# Fitting a minibinder to a Frankiaceae integrase

The target is a site-specific integrase from Frankiaceae, or possibly one domain of it: MAALSKDDGLRLLDEAKSTRLYALYVLLAMVGLRRGEALALRWSDLDESASTLRVKRQVTRVRGVQGLMVGPTKSQAGTRTLTLPARCVAVLQSHRTAQHAHRQAAGKRWKEHGLIFPSTVGTHMEPRGLNTHLSKLCQRAGLPHLGPHALRHTAATMAYALGVDWKQIQGMLGHTMLSTTMDIYVDMVDTVHGDAASKLDGWFPAENNRDTEDGPTEAEGA

The starting binder has 66 residues: MSSPDLRYYYTKYRDDDGILRITVEVITSDGSDDTWILIVDTDNNDDARLRETFELFLEEIRRRLA

Computed backbone of the complex, before any changes:
Amino acid sequence: MAALSKDDGLRLLDEAKSTRLYALYVLLAMVGLRRGEALALRWSDLDESASTLRVKRQVTRVRGVQGLMVGPTKSQAGTRTLTLPARCVAVLQSHRTAQHAHRQAAGKRWKEHGLIFPSTVGTHMEPRGLNTHLSKLCQRAGLPHLGPHALRHTAATMAYALGVDWKQIQGMLGHTMLSTTMDIYVDMVDTVHGDAASKLDGWFPAENNRDTEDGPTEAEGA
Amino acid sequence: MSSPDLRYYYTKYRDDDGILRITVEVITSDGSDDTWILIVDTDNNDDARLRETFELFLEEIRRRLA
């Protein structure tokens, strides 16, 4: 389905801010991880000094049976190192602080797997539980029901609008992601391009302002 | 290539929702970071289904390593 608009994405993230999963939604929306990739992330995958995150594992279902498999991503293209926006690093740092408190509160119930986004007892989170949590967030934000894939599409669309090159978007999302959603990206590119052009016009008000005679460019370059 | 040696570890625990789960970690001999984890909910699986689930998990590992 379609990606969220920027405003709808910000509304969702604002609603998520009060939840234990805020940092998860920020990552999904900003860097476009698959749900299973995010749920498999370990703190050892994060290099805070370099602002990088290595994506090399995912949580998947075992076909035909009730079970979850955690292991390497299915393809070489899925294994990738991402440079994180500063906001993602900051949100993850706050998340780690909160997690230490939750770990202390869980005491002996905590099973340490080094996960960034564990269950309340430190184990791998059930992916369907994330879908349920997201559905409730959408309800509270006044948004239509969305799955995690909509956040991943949103990340791609926003990256394009911010001038990220197609090859970098492909690398960010994993090689095979674009092969299944290329038509969606094309449609969103046209929409985002129009929005970007509008924003760029705002940088040059003296040229495109209605009859304004503003002599000075501005106090500071922008 | 011959089948890789597989070692596994077995952990049973009860989560906060009261669901009894089994975690099976499988470590291959060919890499220190090639750990696969199977997580099953025991409330919906008897012993035969757990064994079947584990066999399918091992087949998936072998496929991924091939």
């Amino acid at each position: 389905m379609a990606a969220l608009s920027k405003d709808d994405g910000l509304r969702l993230l604002d609603e998520a801010k009060s939840t234990r999963l805020y940092a998860l939604y920020v990552l999904l929306a900003m860097v476009g991880l698959r749900r299973g990739e995010a749920l498999a992330l370990r703190w050892s995958d994060l290099d805070e000094s370099a602002s990088t995150l290595r994506v090399k594992r995912q949580v998947t279902r075992v076909r035909g049976v009730q079970g979850l498999m955690v292991g390497p991503t299915k393809s070489q293209a899925g294994t990738r190192t991402l440079t994180l926006p500063a906001r993602c690093v900051a949100v993850l740092q706050s998340h780690r602080t909160a997690q230490h408190a939750h770990r202390q509160a869980a005491g002996k119930r905590w099973k340490e797997h080094g996960l960034i986004f564990p269950s309340t007892v430190g184990t791998h989170m059930e992916p369907r539980g994330l879908n349920t949590h997201l559905s409730k967030l959408c309800q509270r934000a006044g948004l239509p029901h969305l799955g995690p894939h909509a956040l991943r599409h949103t990340a791609a669309t926003m990256a394009y609008a911010l001038g990220v090159d197609w090859k970098q978007i492909q690398g960010m999302l994993g090689h095979t992601m674009l092969s299944t959603t290329m038509d969606i990206y094309v449609d969103m590119v046209d929409t985002v391009h129009g929005d970007a052009a509008s924003k760029l016009d705002g940088w040059f008000p003296a040229e495109n302002n209605r009859d304004t005679e503003d002599g000075p460019t501005e106090a500071e370059g922008a | 290539m011959s089948s890789p040696d597989l070692r596994y570890y077995y952990t049973k625990y009860r989560d906060d929702d009261g669901i009894l789960r089994i975690t099976v970690e499988v470590i291959t001999s060919d890499g220190s970071d090639d750990t696969w984890i199977l997580i099953v909910d025991t409330d919906n699986n008897d012993d035969a289904r757990l064994r079947e689930t584990f066999e399918l998990f091992l087949e998936e590992i072998r496929r991924r390593l091939a």

The site centres on target residues L68 to P72, part of a β-strand. Binder strand 3 pairs with it through backbone hydrogen bonds from I37 to target V70 and from I39 to target L68, while binder W36 covers target M69, G71 and P72. On the binder's helix, T53 and L56 meet target V65, F57 and E60 meet target M69, and R64 hydrogen-bonds to the backbone of target P72.

All structures here are computer models, and all effects on binding are predicted from them, not measured. Each variant changes binder residues in the running best, initially the starting design.

## The helix face and its neighbours

Variant 1, E25D/L56Y/E60D, has lower predicted affinity than the running best. E25, on strand 2, has no stable partner, while L56 and E60 rest against target V65 and M69, respectively. A bulkier ring and a shorter acid may fit this nonpolar patch poorly, but the variant cannot be placed reliably on the target.

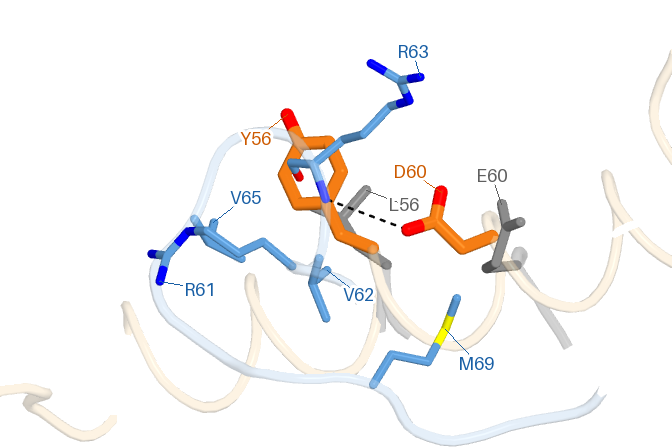
L56Y and E60D, with old side chains in gray, new ones in orange, and target residues including V62, V65 and M69 in blue. The close-ups each come from a single predicted structure, whose polar contacts are dashed; the text follows the consensus of the predictions, so the two can differ.

Variant 2, I37M/E60Q/R64L, is expected to leave the binder less able to bind. Methionine could in principle keep the backbone pairing of I37, but a leucine side chain cannot reproduce the hydrogen bond from R64 to target P72. With the new binding mode uncertain, that loss is only a possible cause.

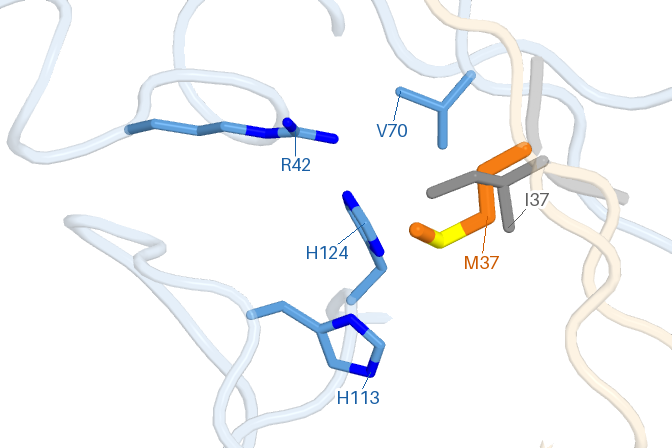
I37M beside target R42, V70, H113 and H124.

If you make D15E/F57Y/R64L, variant 3, predicted binding goes down. D15, on strand 1, has no lasting contact to lose. Suspicion therefore falls on the missing arginine or the new hydroxyl near target M69, although no dependable complex emerges to test either idea.

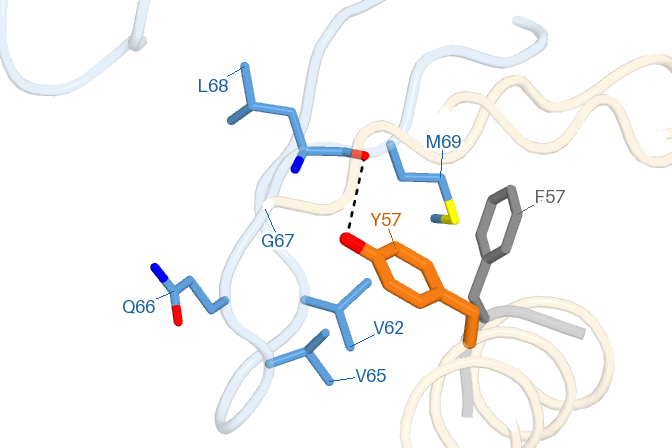
F57Y near target V62, V65 and M69.

Variant 4, N45L/E60D, looks like a step backward in the prediction. Binder loop residue N45 only grazes target Q66, whereas E60 lies against target M69. Aspartate offers one less methylene for that packing, which may matter, but the new contacts are unresolved.

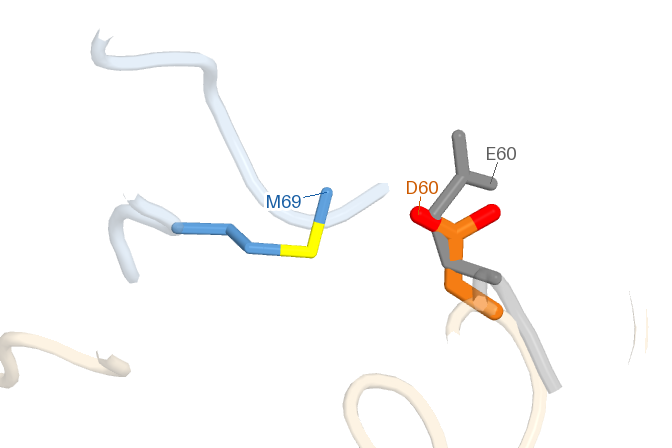
E60D beside target M69.

For variant 5, L56V/F57Y, computed affinity declines. Valine shortens the side chain facing target V65 and suits a helix less well, while tyrosine adds polarity near target M69. Either could contribute, and the modelled position is too uncertain to separate them.

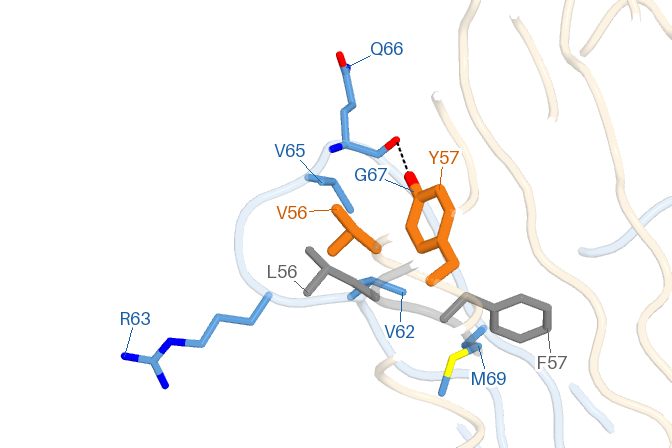
L56V and F57Y near target V62, V65 and M69.

Variant 6, E25Q/F57I, is predicted to bind less well. Its placement is also doubtful. Of the original residues, only F57 consistently touches the target, so a reasonable inference is that target M69 prefers a flat aromatic ring to a branched chain.

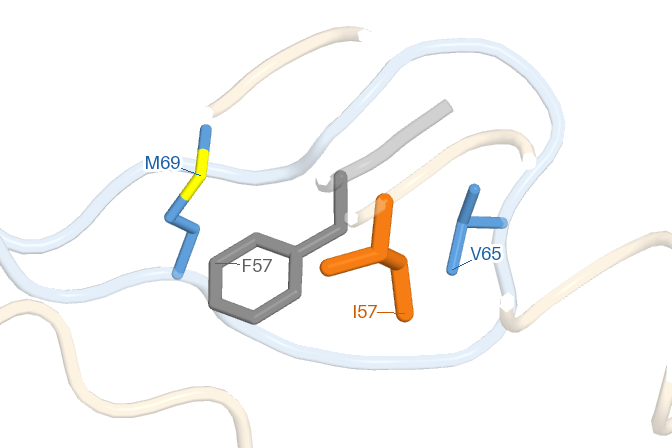
F57I beside target V65 and M69.

Making I37V/L56F/R64L, variant 7, lowers expected binding. It trims a residue of the pairing strand, enlarges the neighbour of target V65 and again removes the arginine that reaches target P72. Without a trustworthy structure, no single change can be blamed.

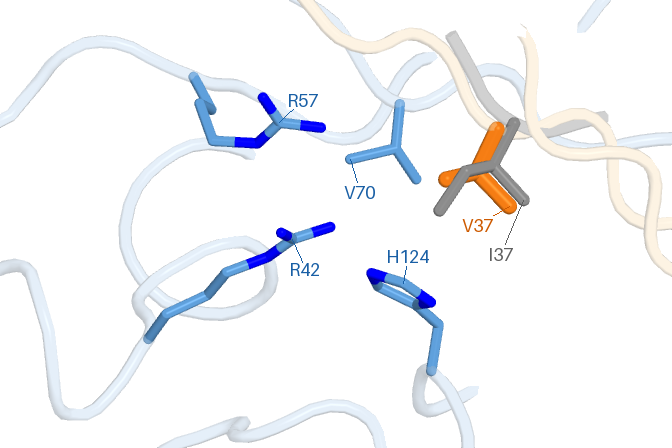
I37V among target R42, R57, V70 and H124.

## In and around the pairing strand

Variant 8, D15V/W36L/N44L, looks like a large step backward in predicted binding. D15 has no regular partner and loop residue N44 merely brushes target Q66, but W36 spans target M69, G71 and P72. Glycine leaves a flat surface that a ring probably covers better than leucine can, though the variant finds no convincing orientation.

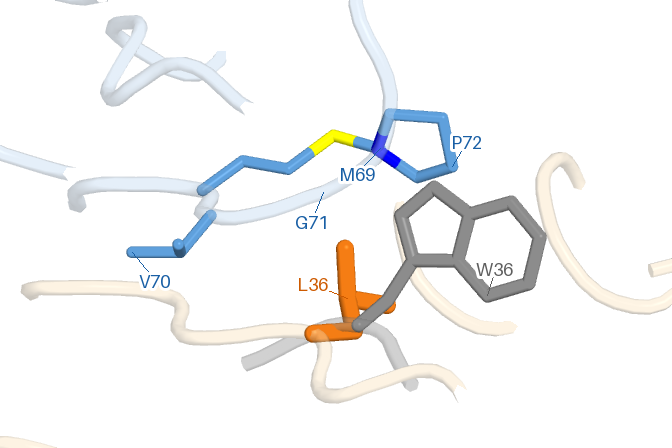
W36L, with the variant laid onto the earlier design's pose, beside target M69, G71 and P72.

Predicted affinity for variant 9, T35I/N44K, falls below the running best. T35 bonds to target R57 through its backbone, which isoleucine retains, and N44 hardly reaches target Q66. The old contacts do not explain the decline, and the new ones are uncertain.

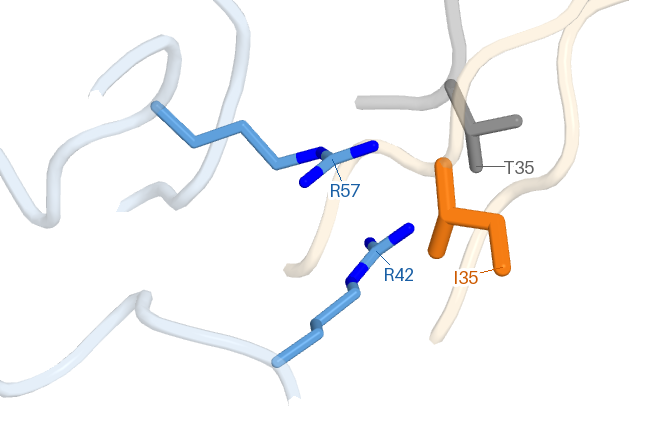
T35I near target R42 and R57.

Variant 10, R21Y/W36Y/T53S, is expected to bind better and becomes the running best. On strand 2, Y21 leans against target H113, where arginine made no consistent contact. Y36 covers the same target residues as tryptophan, suggesting that a smaller aromatic suffices. S53 stays against target V65 and now also meets target Q66, hydrogen-bonding to its backbone.

Elsewhere, binder L38 replaces L56 against target V65, while binder V40 gains target Q66 and binder R64 gains target M69. All three changes are carried forward, their separate contributions unknown.

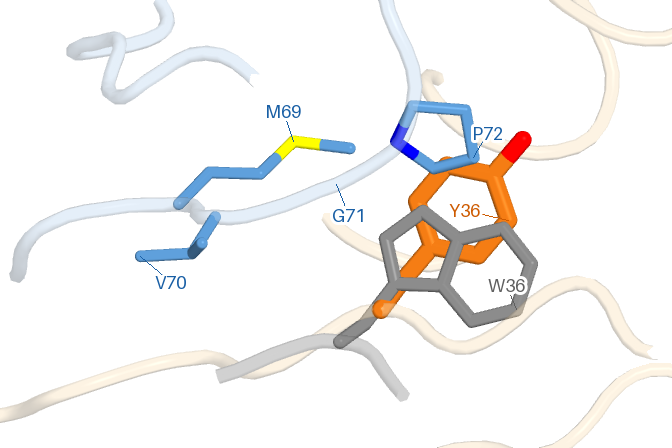
W36Y beside target M69, G71 and P72.

If you add D33S/D46S, variant 11, predicted binding rises sharply, and both changes join the running best. Neither position 33 on strand 3 nor position 46 in a loop holds a target contact, before or after. Binder D34 gains contact with target P72 and binder L38 leaves target V65, which hardly explains so large a gain. Reduced negative charge or altered local conformation may help indirectly.

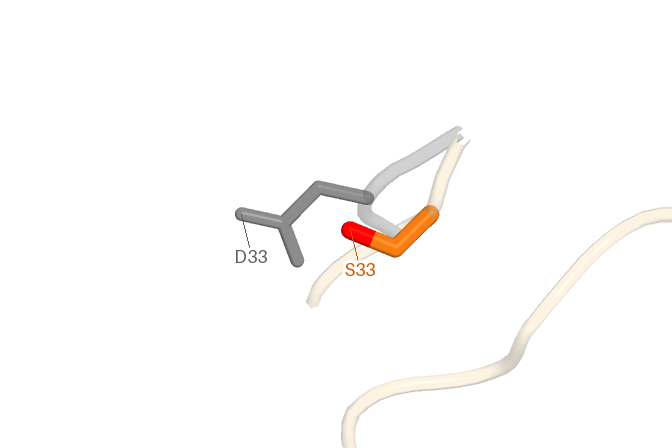
D33S, with no target residue close enough to be drawn.

## The sheet and the middle of the helix

Variant 12, Y21S/I39V/R49T, is a large predicted setback. In the running best, Y21 both rests on and hydrogen-bonds to target H113, whereas serine only skims target T123. V39 keeps the backbone pairing with target L68 but loses target H124. On the helix, T49 meets target Q66 more fully than arginine did, apparently too little to offset the lost histidine contacts.

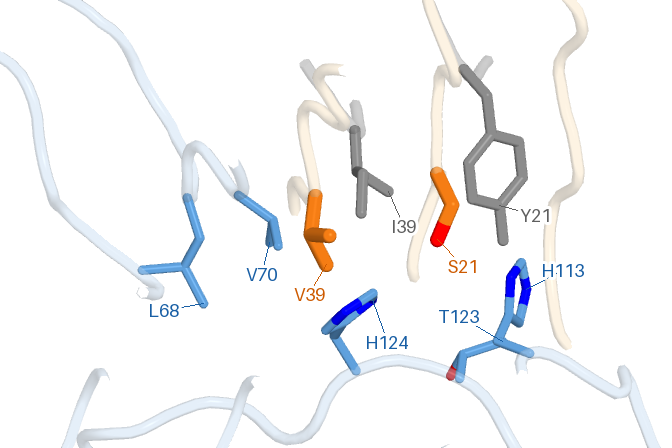
Y21S and I39V near target L68, H113, T123 and H124.

Variant 13, D34I/S53I/E60I, shows a decline in computed affinity. I34 still meets target P72, but I53 gives up the hydrogen bond to target Q66 and scarcely reaches target V65. I60 keeps target M69 while losing target V62. Contacts from binder V40 to target Q66 and from binder R64 to target T60 also disappear, suggesting that the β-branched residues unsettle the helix's fit. A new contact between binder D15 and target K111 does not make up the difference.

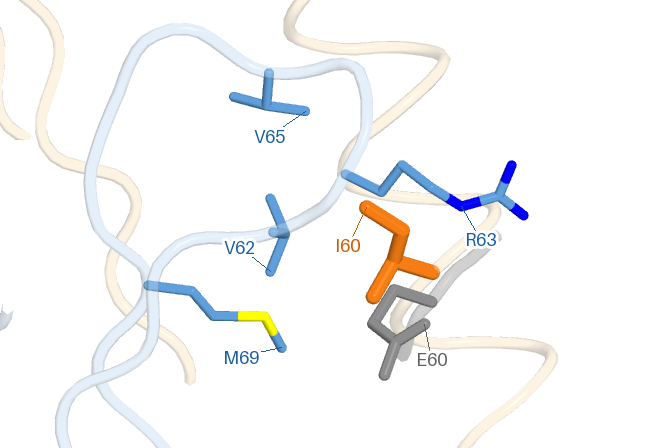
E60I near target V62, V65 and M69.

Variant 14, I19R/D34Q, is predicted to leave the binder better able to bind, and it becomes the running best. On strand 2, R19 lightly touches target T123, where isoleucine had no regular partner. Q34 lies against target P72 as aspartate did. Binder L38 regains target V65 as binder V40 leaves target Q66. These modest shifts offer no clear explanation, although a neutral amide may suit the proline surface better than an acid.

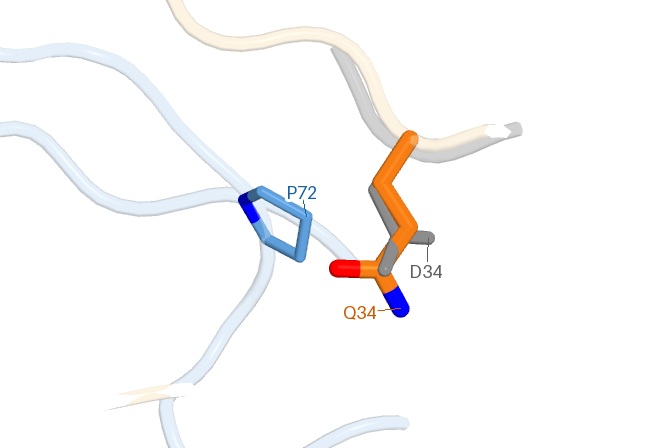
D34Q beside target P72.

## The helix C-terminus and strands 1 and 2

With L56V/R64Y, variant 15, modelled binding goes down. Position 56 shifts from target G64 to target V65. Y64 avoids the closeness of arginine's positive charge to target K74, and trades a hydrogen bond with target T60 for one with target Q58. However, binder L38 loses target V65 and G67, and binder S53 loses its bond to target Q66. A looser hold on this target loop may outweigh the electrostatic relief.

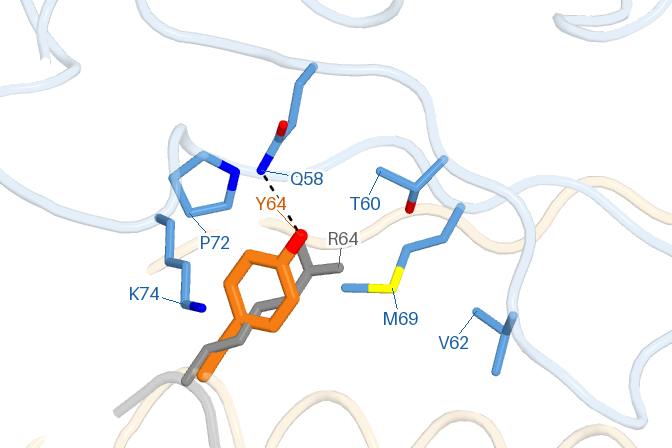
R64Y among target Q58, T60, M69 and K74.

Variant 16, R14K/I61V/R62K, looks like a draw in predicted binding and is not carried forward. Positions 14 and 62 stay positive and make no lasting target contact, while position 61 only brushes target M69 with either side chain. Binder V40 gains target Q66 as binder L38 loses target V65 and G67. These conservative, peripheral changes seem to be tolerated.

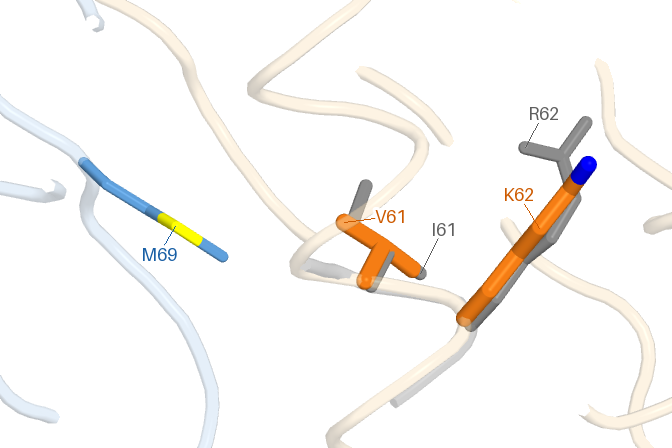
I61V and R62K shown with target M69.

For variant 17, Y13F/D15W/Y21H, predicted affinity drops steeply. On strand 1, Y13 and D15 make only glancing contacts with target H113 and K111, respectively, whereas Y21 engages target H113 through both packing and a hydrogen bond. Losing that tyrosine is a plausible cause, as in variant 12, but the bulky tryptophan could also interfere, and no reliable arrangement is available to decide.

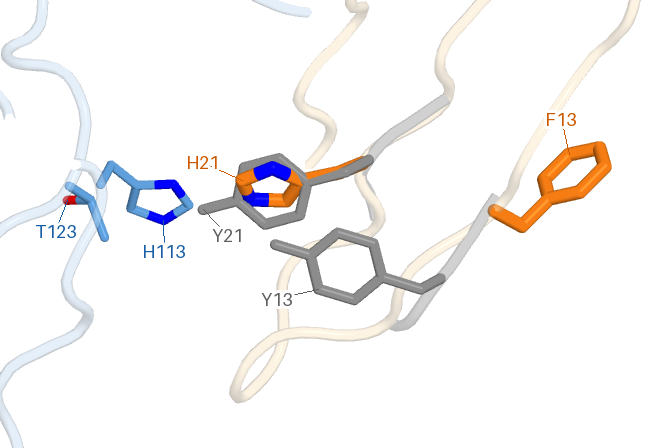
Y13F and Y21H, with the variant laid onto the earlier design's pose, near target H113 and T123.

## The whole interface

The best design is variant 14, which carries I19R/R21Y/D33S/D34Q/W36Y/D46S/T53S. Its interface is modelled with confidence, and it is predicted to bind far better than the start.

Its sequence is: MSSPDLRYYYTKYRDDDGRLYITVEVITSDGSSQTYILIVDTDNNSDARLRESFELFLEEIRRRLA

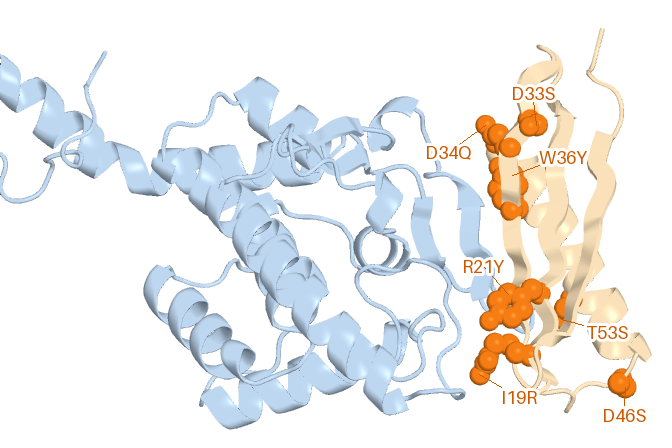
The final complex, with the target in pale blue, the binder in pale orange and side chains that differ from the start as orange spheres.

The predictions favor a binder strand that pairs with target V70 and L68 through I37 and I39, with an aromatic ring at position 36 over target M69, G71 and P72. They also favor side chains that reach the target histidines: isoleucine at 39 for H124 and tyrosine at 21 for H113. Around this core, binder Q34 meets target P72, and binder D17 forms a salt bridge with target K111.

Against the target loop from G64 to G67, the favored binder places nonpolar L38 and L56, along with R49 and a small, hydrogen-bonding serine at 53. It surrounds target M69 with the ring of F57 and the long side chains of E60 and R64. Away from direct contact, serines at 33 and 46 are strongly preferred, as a pair, to aspartates.

The predictions argue against removing the ring at binder position 36, replacing Y21, shortening I39, putting isoleucine at 53, or making the replacements tried at 37, 56, 57, 60 and 64. Because every variant combines changes, each preference for a single position remains an inference.